Scientist: The target is an elongation factor G-binding protein C-terminal treble-clef zinc-finger domain-containing protein from unclassified Candidatus Saccharibacteria.

Target sequence: MKTLNQNSFDTLLQDAGIKSRLRKDLKFVASTAHLIDSWNEYELLCIADRTNDKGVLLLQPASTLFVAPYELSRTIVDSKTGRQRAIICDFCYTWQPGSNAASITFTHPDDKRHIRFLCCGDLKCSQHVRTITSASIVSRSQLRENLSNEDRVERLKMKITELIDHIGARSTTS

Starting minibinder sequence: MELIIDVMKLSDGLYMIRARYLYDDDDEEYESNDYVLFYLKDGKIYSVDPNDMELTEITIEEAIEMIESL

Predicted structure:
């Protein structure tokens, strides 16, 4: 497992083509120290800026690490009623109330189109599929889901692989 | 504009239908964030309110209209 510190993190982002302005806004903080000890337990991990409205996703569906910058909006409303609505995360399929729902936007590096998904507002998809969050427990009851944690992890890996291809996420050296 | 319809079985009888758009006419791709939930049991169709998972029995015509409005 690769050791992450501020220097190796900045190098990883440079190698992935992340622009200098975004890199300066991202800090390697104590909350990311968990990466050093358990990196191989994450398929999807966010490193957010101070406002928690943008950052980079670290995506590892298999052995290769991909990095994608994102923007996040937490205002998800029903277009017909204007009320907050629950969502089912496009990545981990966890049911989330409107208070923990988000829309995540990527800009494809080649053609600059904007690509949006519904996601968990906390971006803790790797934890949700392992049933270690209260949201995951509620979601299993709400959806009457009977998949194993292993099946949920594999589903997450498949969705992340599709995401990487769709948004043109760039790989790094692992 | 090309519309792709994804159908996902979430659990026994519970299905999500999600629409994604690959193009738009102004050079920006829209991907719809809309979806509908259906529950199918004993030859009946229900729409499912995602906020509280409450069921409302609907006809096949109503289900088609909901899908077409995505």
């Amino acid at each position: 497992m690769k050791t992450l510190n501020q220097n190796s993190f900045d190098t990883l982002l440079q190698d992935a083509g992340i622009k200098s302005r975004l890199r300066k806004d991202l800090k390697f903080v104590a909350s990311t120290a968990h990466l050093i000890d358990s990196w191989n337990e994450y398929e999807l991990l966010c490193i957010a800026d101070r406002t928690n409205d943008k950052g980079v996703l670290l995506l590892q569906p298999a052995s290769t690490l991909f990095v994608a910058p994102y923007e996040l909006s937490r205002t998800i409303v029903d277009s017909k009623t204007g009320r907050q609505r629950a969502i089912i995360c496009d990545f981990c399929y966890t049911w989330q109330p409107g208070s923990n729902a988000a829309s995540i936007t990527f800009t494809h590096p080649d053609d600059k189109r904007h690509i949006r998904f519904l996601c968990c507002g906390d971006l803790k998809c790797s934890q949700h599929v392992r049933t270690i969050t209260s949201a995951s427990i509620v979601s299993r009851s709400q959806l009457r889901e009977n998949l194993s944690n292993e099946d949920r992890v594999e589903r997450l890996k498949m969705k992340i692989t599709e995401l990487i291809d769709h948004i043109g996420a760039r790989s790094t050296t692992s | 504009m090309e519309l792709i319809i994804d159908v996902m079985k979430l659990s026994d009888g519970l299905y999500m239908i999600r629409a994604r758009y690959l193009y738009d006419d102004d050079d920006e791709e829209y991907e719809s964030n809309d979806y509908v939930l259906f529950y199918l049991k004993d030859g009946k169709i229900y729409s499912v309110d995602p906020n509280d998972m409450e069921l409302t029995e609907i006809t096949i015509e109503e289900a088609i209209e909901m899908i077409e409005s995505l």

Colleague: All the structures and binding outcomes we discuss come from computation, not from measurement.

Scientist: What does N51W do, in a loop of the binder?

Colleague: Predicted affinity falls. The binder's Asn51 hydrogen-bonds to the backbone of the target's Ala86, whereas the tryptophan design cannot be placed reliably on the target. A bulky ring is probably a poor replacement for a small amide that reaches a backbone group.

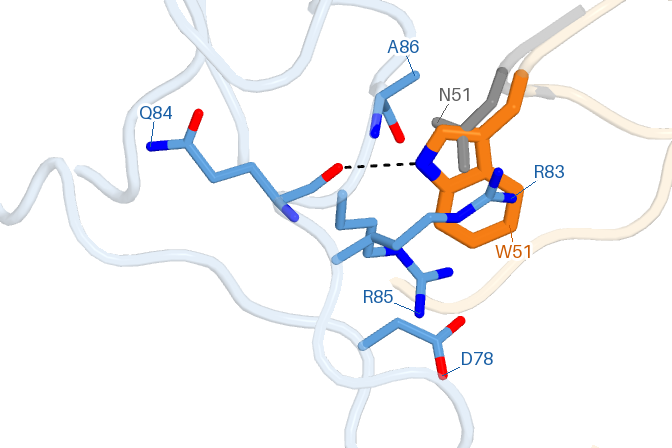
N51W beside the target's Arg83, Gln84, Arg85 and Ala86, with the old side chain gray, the new one orange and target residues blue. Each close-up shows one of several predicted models, with close polar atoms joined by dashes; a bond that most other predictions lack is treated as absent in the text.

Scientist: What about L14F/L37E, on the binder's second and third strands?

Colleague: Predicted affinity holds about level. Leu14 rests against the target's Leu143, while Phe14 lies against Arg144. Leu37 meets the target's Ile88, which the charged Glu37 only grazes. The binder gains contacts with the target's Glu145 and Asn146 but loses others, including its Asp34 salt bridge to Arg85. These changes may cancel, and we keep the starting design.

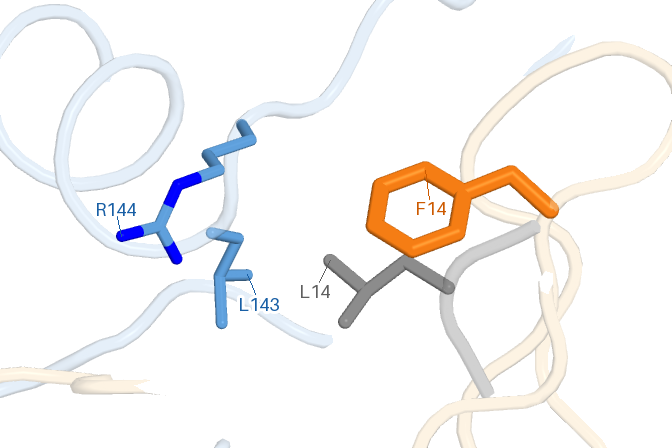
L14F near the target's Leu143 and Arg144, with the old binder overlaid on the new pose.

Scientist: And Y35W/N51K, on the third strand and in a loop?

Colleague: That pair lowers predicted affinity. The binder's Tyr35 lies against the target's Arg85 and Ile87 and, like Asn51, hydrogen-bonds to the backbone of Ala86. The new design has no dependable pose. A larger ring and a long, positive side chain could each disturb this patch, but their effects can't be separated.

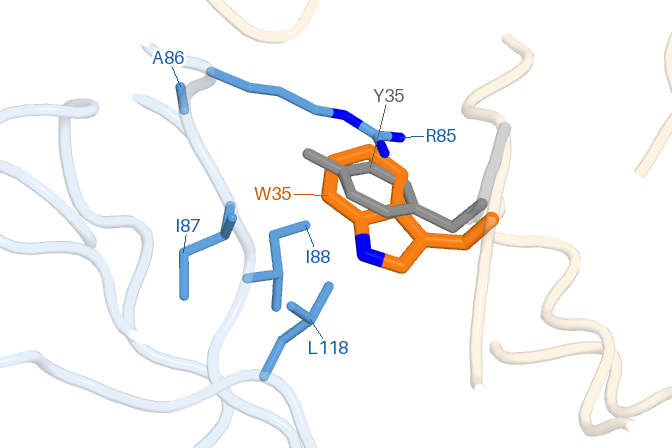
Y35W with the target's Arg85, Ala86, Ile87, Ile88 and Leu118.

Scientist: How does E29Y/E31L fare, with both in a binder loop?

Colleague: Predicted affinity drops, and the binding arrangement becomes uncertain. Both glutamates only skim the target, Glu29 near Arg113 through Arg116 and His166, and Glu31 near Arg116 and Phe117. Removing negative charge beside those arginines may be the cost, though such light contacts are thin evidence.

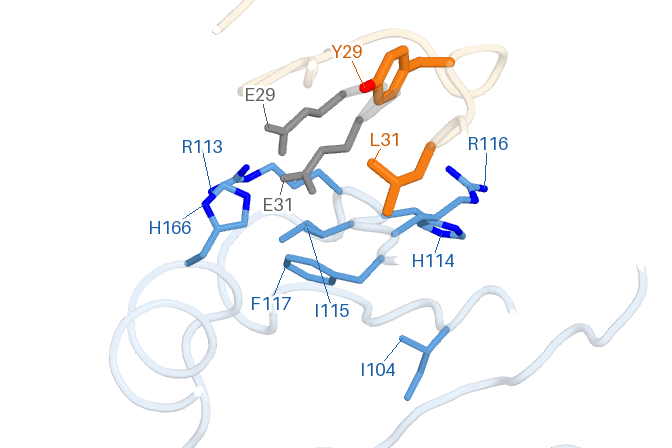
E29Y/E31L overlaid on the earlier design's pose, near the target's Arg113 through Phe117 and His166.

Scientist: What happens with D6E, on the first strand?

Colleague: Predicted affinity rises. The binder's Asp6 has no consistent partner, but Glu6 forms a salt bridge with Lys159 on a target helix. The extra methylene presumably lets the same charge reach the lysine. The binder's Leu22 also settles against the target's Arg113. This becomes the best design so far.

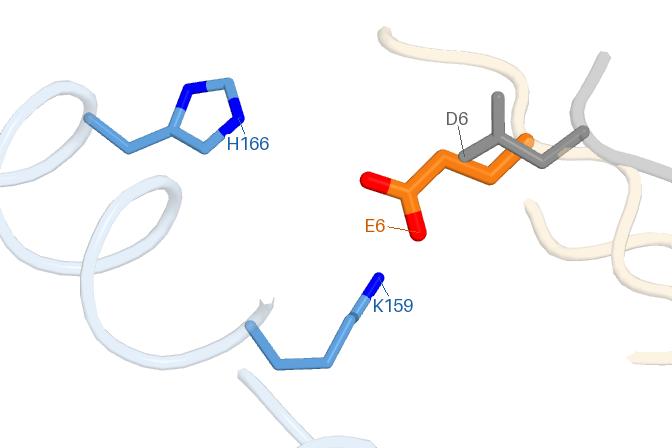
D6E with the target's Lys159 and His166.

Scientist: With Glu6 in place, what about M8I on the same strand?

Colleague: It brings a large fall in predicted affinity. The binder's Met8 lies against the target's Tyr93, and with isoleucine no reliable complex emerges. Flexible methionine may fit that ring more easily than a shorter, branched side chain does in this design, but that is a guess.

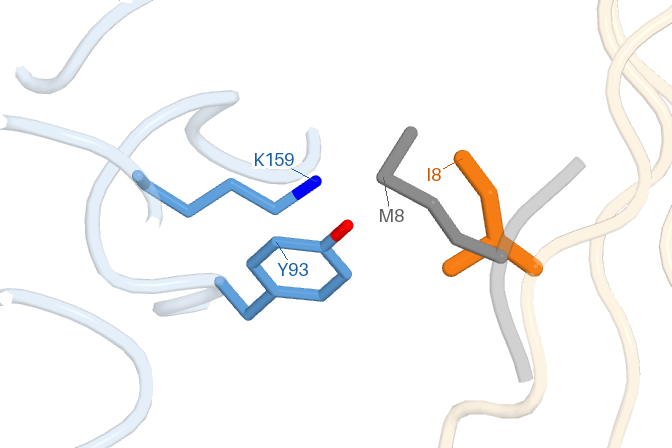
M8I beside the target's Tyr93 and Lys159.

Scientist: And E6I/R18L, on the first and second strands?

Colleague: Predicted affinity falls sharply. The binder's Glu6 pairs with the target's Lys159, while Arg18 forms a salt bridge with Asp90 and touches Leu118. Hydrocarbon side chains can make neither charge pair, which plausibly explains why the new design has no trustworthy pose. How the loss divides between them is unknown.

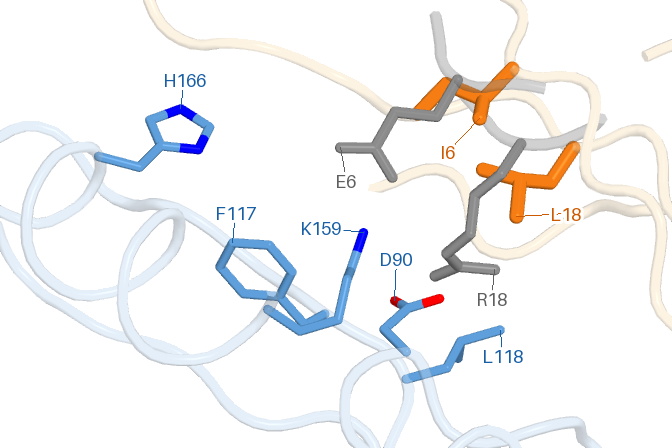
E6I/R18L with the target's Asp90, Phe117, Leu118, Lys159 and His166.

Scientist: What comes of S32D/P50V, both in binder loops?

Colleague: A large rise in predicted affinity. Ser32 has no lasting contact, whereas Asp32 lies against the target's Arg116 and forms a salt bridge with it. Pro50 makes a backbone hydrogen bond to the target's Trp95, and Val50 nestles among Ala86, Ile87, Ile88 and Trp95. The binder's Tyr35 also moves its hydrogen bond from the backbone of Ala86 to that of Ile88.

An acid facing arginine and a nonpolar group facing a hydrophobic patch both make chemical sense, so either or both could be responsible. Both join Glu6 in the best design so far.

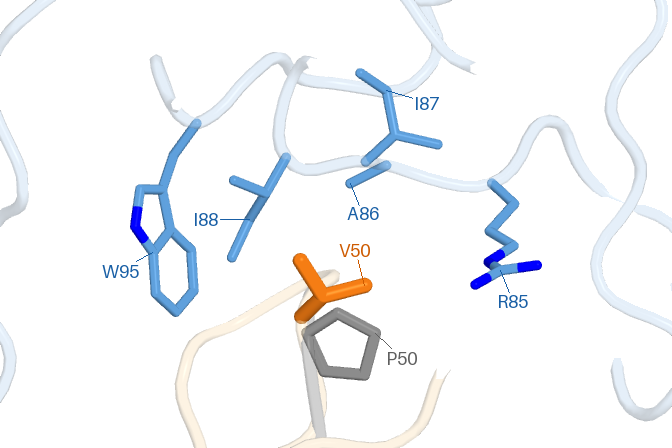
P50V with the target's Arg85, Ala86, Ile87, Ile88 and Trp95.

Scientist: How about Y30E/Y35F, in a loop and on the third strand?

Colleague: Predicted affinity goes up. The binder's Tyr30 leans on the target's His114 and Arg116, while Glu30 hydrogen-bonds to Arg116 through its own backbone. Phe35 lacks the hydroxyl for Tyr35's bond to the target's Ile88, but it keeps the contact with Leu118 and adds Arg85 and Ile87.

The pose shifts too, so that the binder's Glu2 pairs with Arg113 and its Leu10 reaches Ile88, although Glu6 now sits near the like-charged Glu162. The gain may reflect this overall reseating, and neither substitution can take the credit alone. We carry both forward in the best design so far.

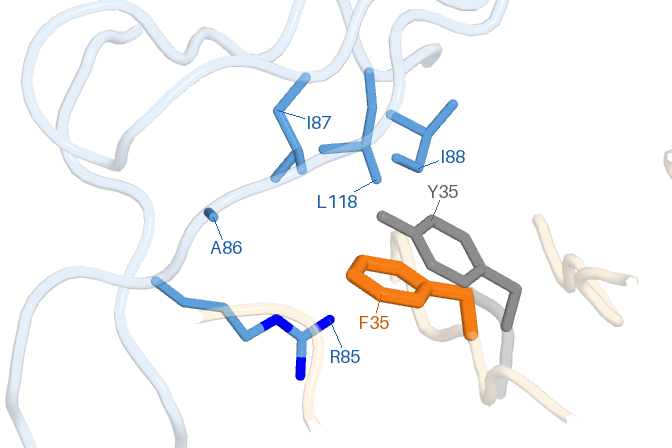
Y35F with the target's Arg85, Ala86, Ile87, Ile88 and Leu118.

Scientist: From there, what does M8I/R20M do, on the first and second strands?

Colleague: It lowers predicted affinity. The binder's Ile8 touches the target's Tyr93 as Met8 does, so isoleucine can make that contact here. Arg20 forms a salt bridge with the target's Asp90, hydrogen-bonds to the backbone of Arg116 and lies along Ile115 and Phe117. Met20 keeps the nonpolar contacts and adds His166, but loses the polar ones. That looks the likelier cause, though this pair can't settle it.

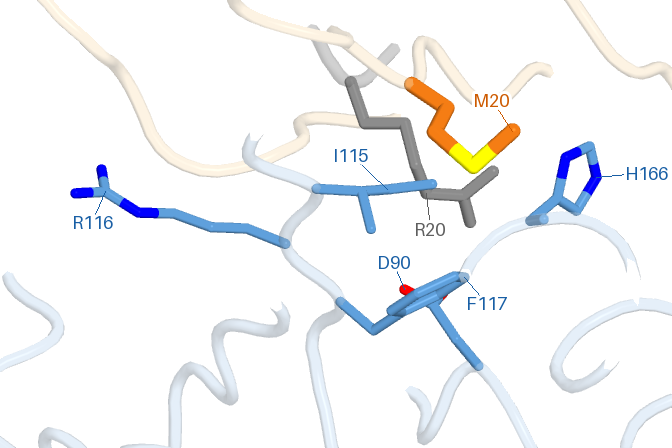
R20M with the target's Asp90, Ile115, Arg116, Phe117 and His166.

Scientist: What about I5Y, on the first strand?

Colleague: Predicted affinity falls steeply. Neither Ile5 nor Tyr5 stays in touch with the target. Elsewhere, the binder's Leu10 leaves the target's Ile88, and its Asn33 loses Ser103 and Leu118, while Leu22 and Leu37 gain contacts. The larger ring might disturb the binder's own fold, but the contacts don't account for so big a drop.

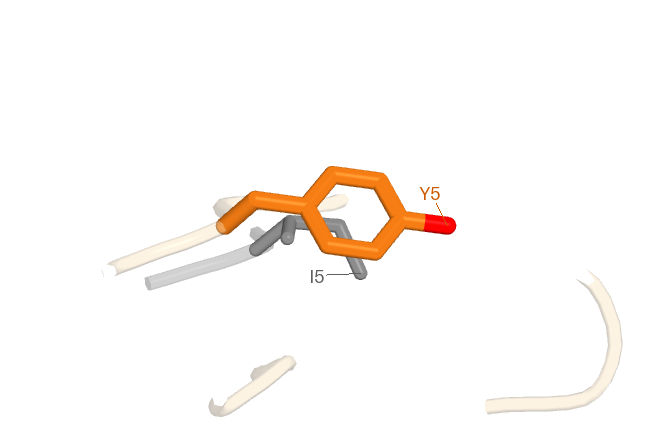
I5Y, with no target residue near enough to be drawn.

Scientist: And I58V, in a binder loop?

Colleague: Down goes the predicted affinity. Valine is just one carbon smaller, and neither residue has a regular partner on the target. The binder's Leu10 loses Ile88 and its Phe35 loses Arg85, while Met16 gains Tyr93 and Leu37 gains Ile88. Any effect seems indirect, and the contacts offer no clear explanation.

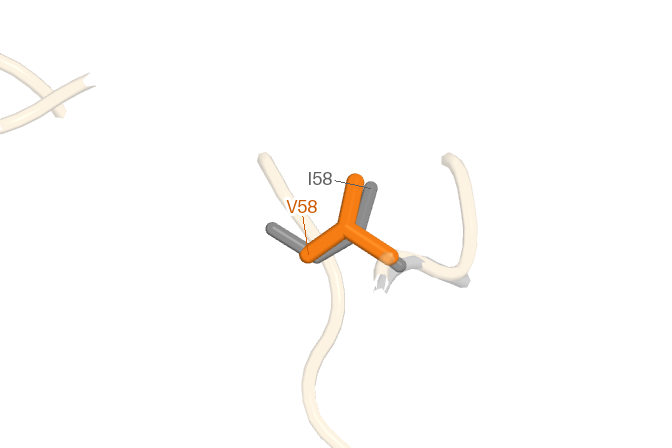
I58V, with no target residue within drawing range.

Scientist: What does R20M do by itself?

Colleague: Predicted affinity falls, much as it does with M8I alongside. The binder's Met20 again touches the target's Ile115, Phe117 and His166, without arginine's links to Asp90 and the Arg116 backbone. The binder's Arg18 also loses Leu118 and ends up near the positive Lys159. So R20M is enough to cause a loss, suggesting that this site needs arginine's charged tip as well as its nonpolar stem.

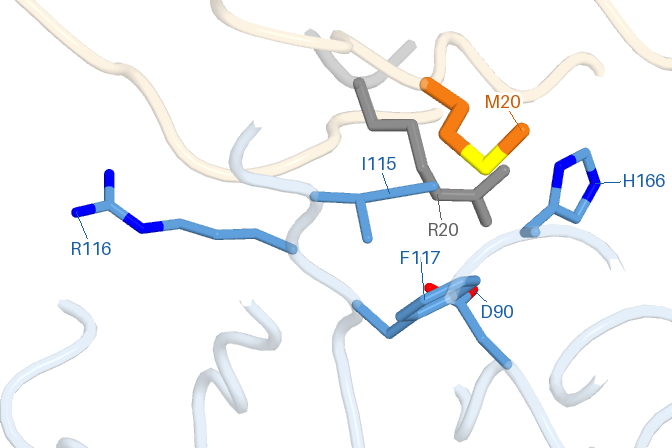
R20M alone, with the target's Asp90, Ile115, Arg116, Phe117 and His166.

Scientist: How does I5Y/K41E turn out, on the first and third strands?

Colleague: Predicted affinity drops, though less than with I5Y alone. Neither position engages the target before or after. The binder's Leu10 again leaves Ile88, and its Arg20 loses the salt bridge to Asp90. Glu41 may soften the effect of Tyr5, but the contacts don't show how.

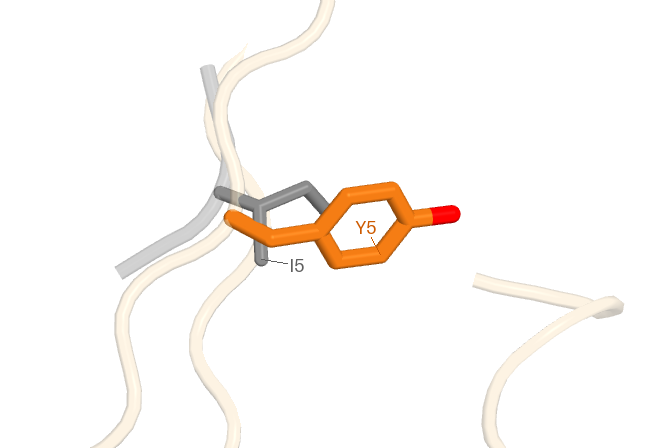
I5Y from the I5Y/K41E design, with no target residue close enough to show.

Scientist: What about E30D/N51R, both in binder loops?

Colleague: The fall in predicted affinity is large. Glu30's backbone hydrogen bond to the target's Arg116 disappears with the shorter Asp30, which finds no stable partner. Arg51 gives up Asn51's bond to the Ala86 backbone and puts positive charge near the target's Arg83. Repulsion may contribute, but either substitution could matter. Every design that replaces Asn51 has lower predicted affinity, consistent with a role for that hydrogen bond.

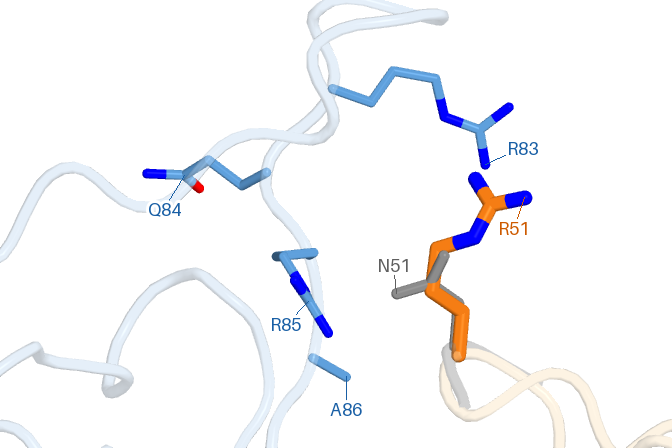
N51R beside the target's Arg83, Gln84, Arg85 and Ala86.

Scientist: And D32E, in the binder loop that holds Glu30?

Colleague: Predicted affinity declines. Asp32 forms a salt bridge with the target's Arg116, whereas Glu32 only brushes Arg116 and Ser103. The neighbouring Asn33 also loses its hydrogen bond to Ser103. The charge is unchanged, so the longer side chain probably holds it in a less useful place.

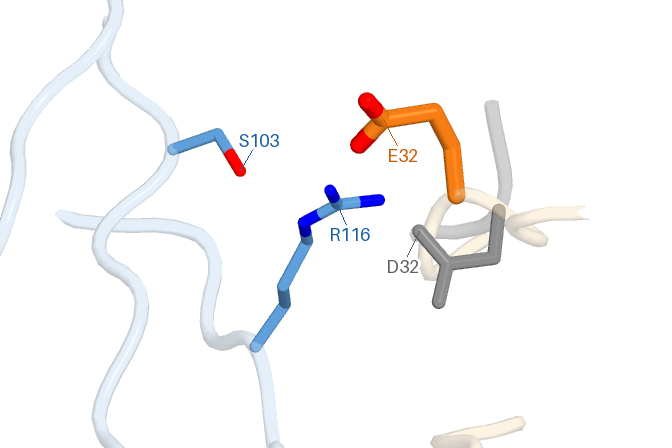
D32E with the target's Ser103 and Arg116.

Scientist: Which design is best overall?

Colleague: The one carrying D6E/Y30E/S32D/Y35F/P50V. Its predicted affinity is far above that of the start, and its interface is modelled with confidence.

Final sequence: MELIIEVMKLSDGLYMIRARYLYDDDDEEEEDNDFVLFYLKDGKIYSVDVNDMELTEITIEEAIEMIESL

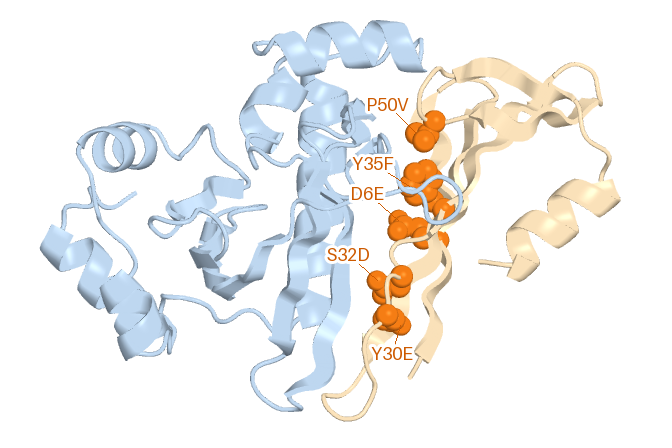
The whole final complex, with the target pale blue, the binder pale orange and the side chains that differ from the start as orange spheres.

Scientist: So what does this target want from a binder?

Colleague: The predictions favor well-placed charges around a nonpolar patch. The binder's Arg18 and Arg20 pair with the target's Asp90, and its Glu2, Glu6 and Asp32 pair with Arg113, Lys159 and Arg116, respectively. Length matters, with glutamate preferred at position 6 and aspartate at 32.

On the nonpolar side, the binder's Met8, Leu10 and Met16 cover the target's Tyr93 and Ile88, while Leu14 and Met53 meet Leu143. Phe35 and Val50 sit at the stretch from Arg85 to Ile87, and Asn51 bonds to its backbone. The binder's Tyr23, Glu30 and Asn33 add contacts around Arg116. Glu30, Phe35 and Val50 arrive in paired substitutions, so their individual worth is uncertain.

The predictions argue against replacing the binder's salt-bridging residues with hydrophobic ones, putting bulky or positive side chains at position 51, or exchanging Met8 for isoleucine. They also favor keeping Ile5 and Ile58, even though neither holds on to the target directly.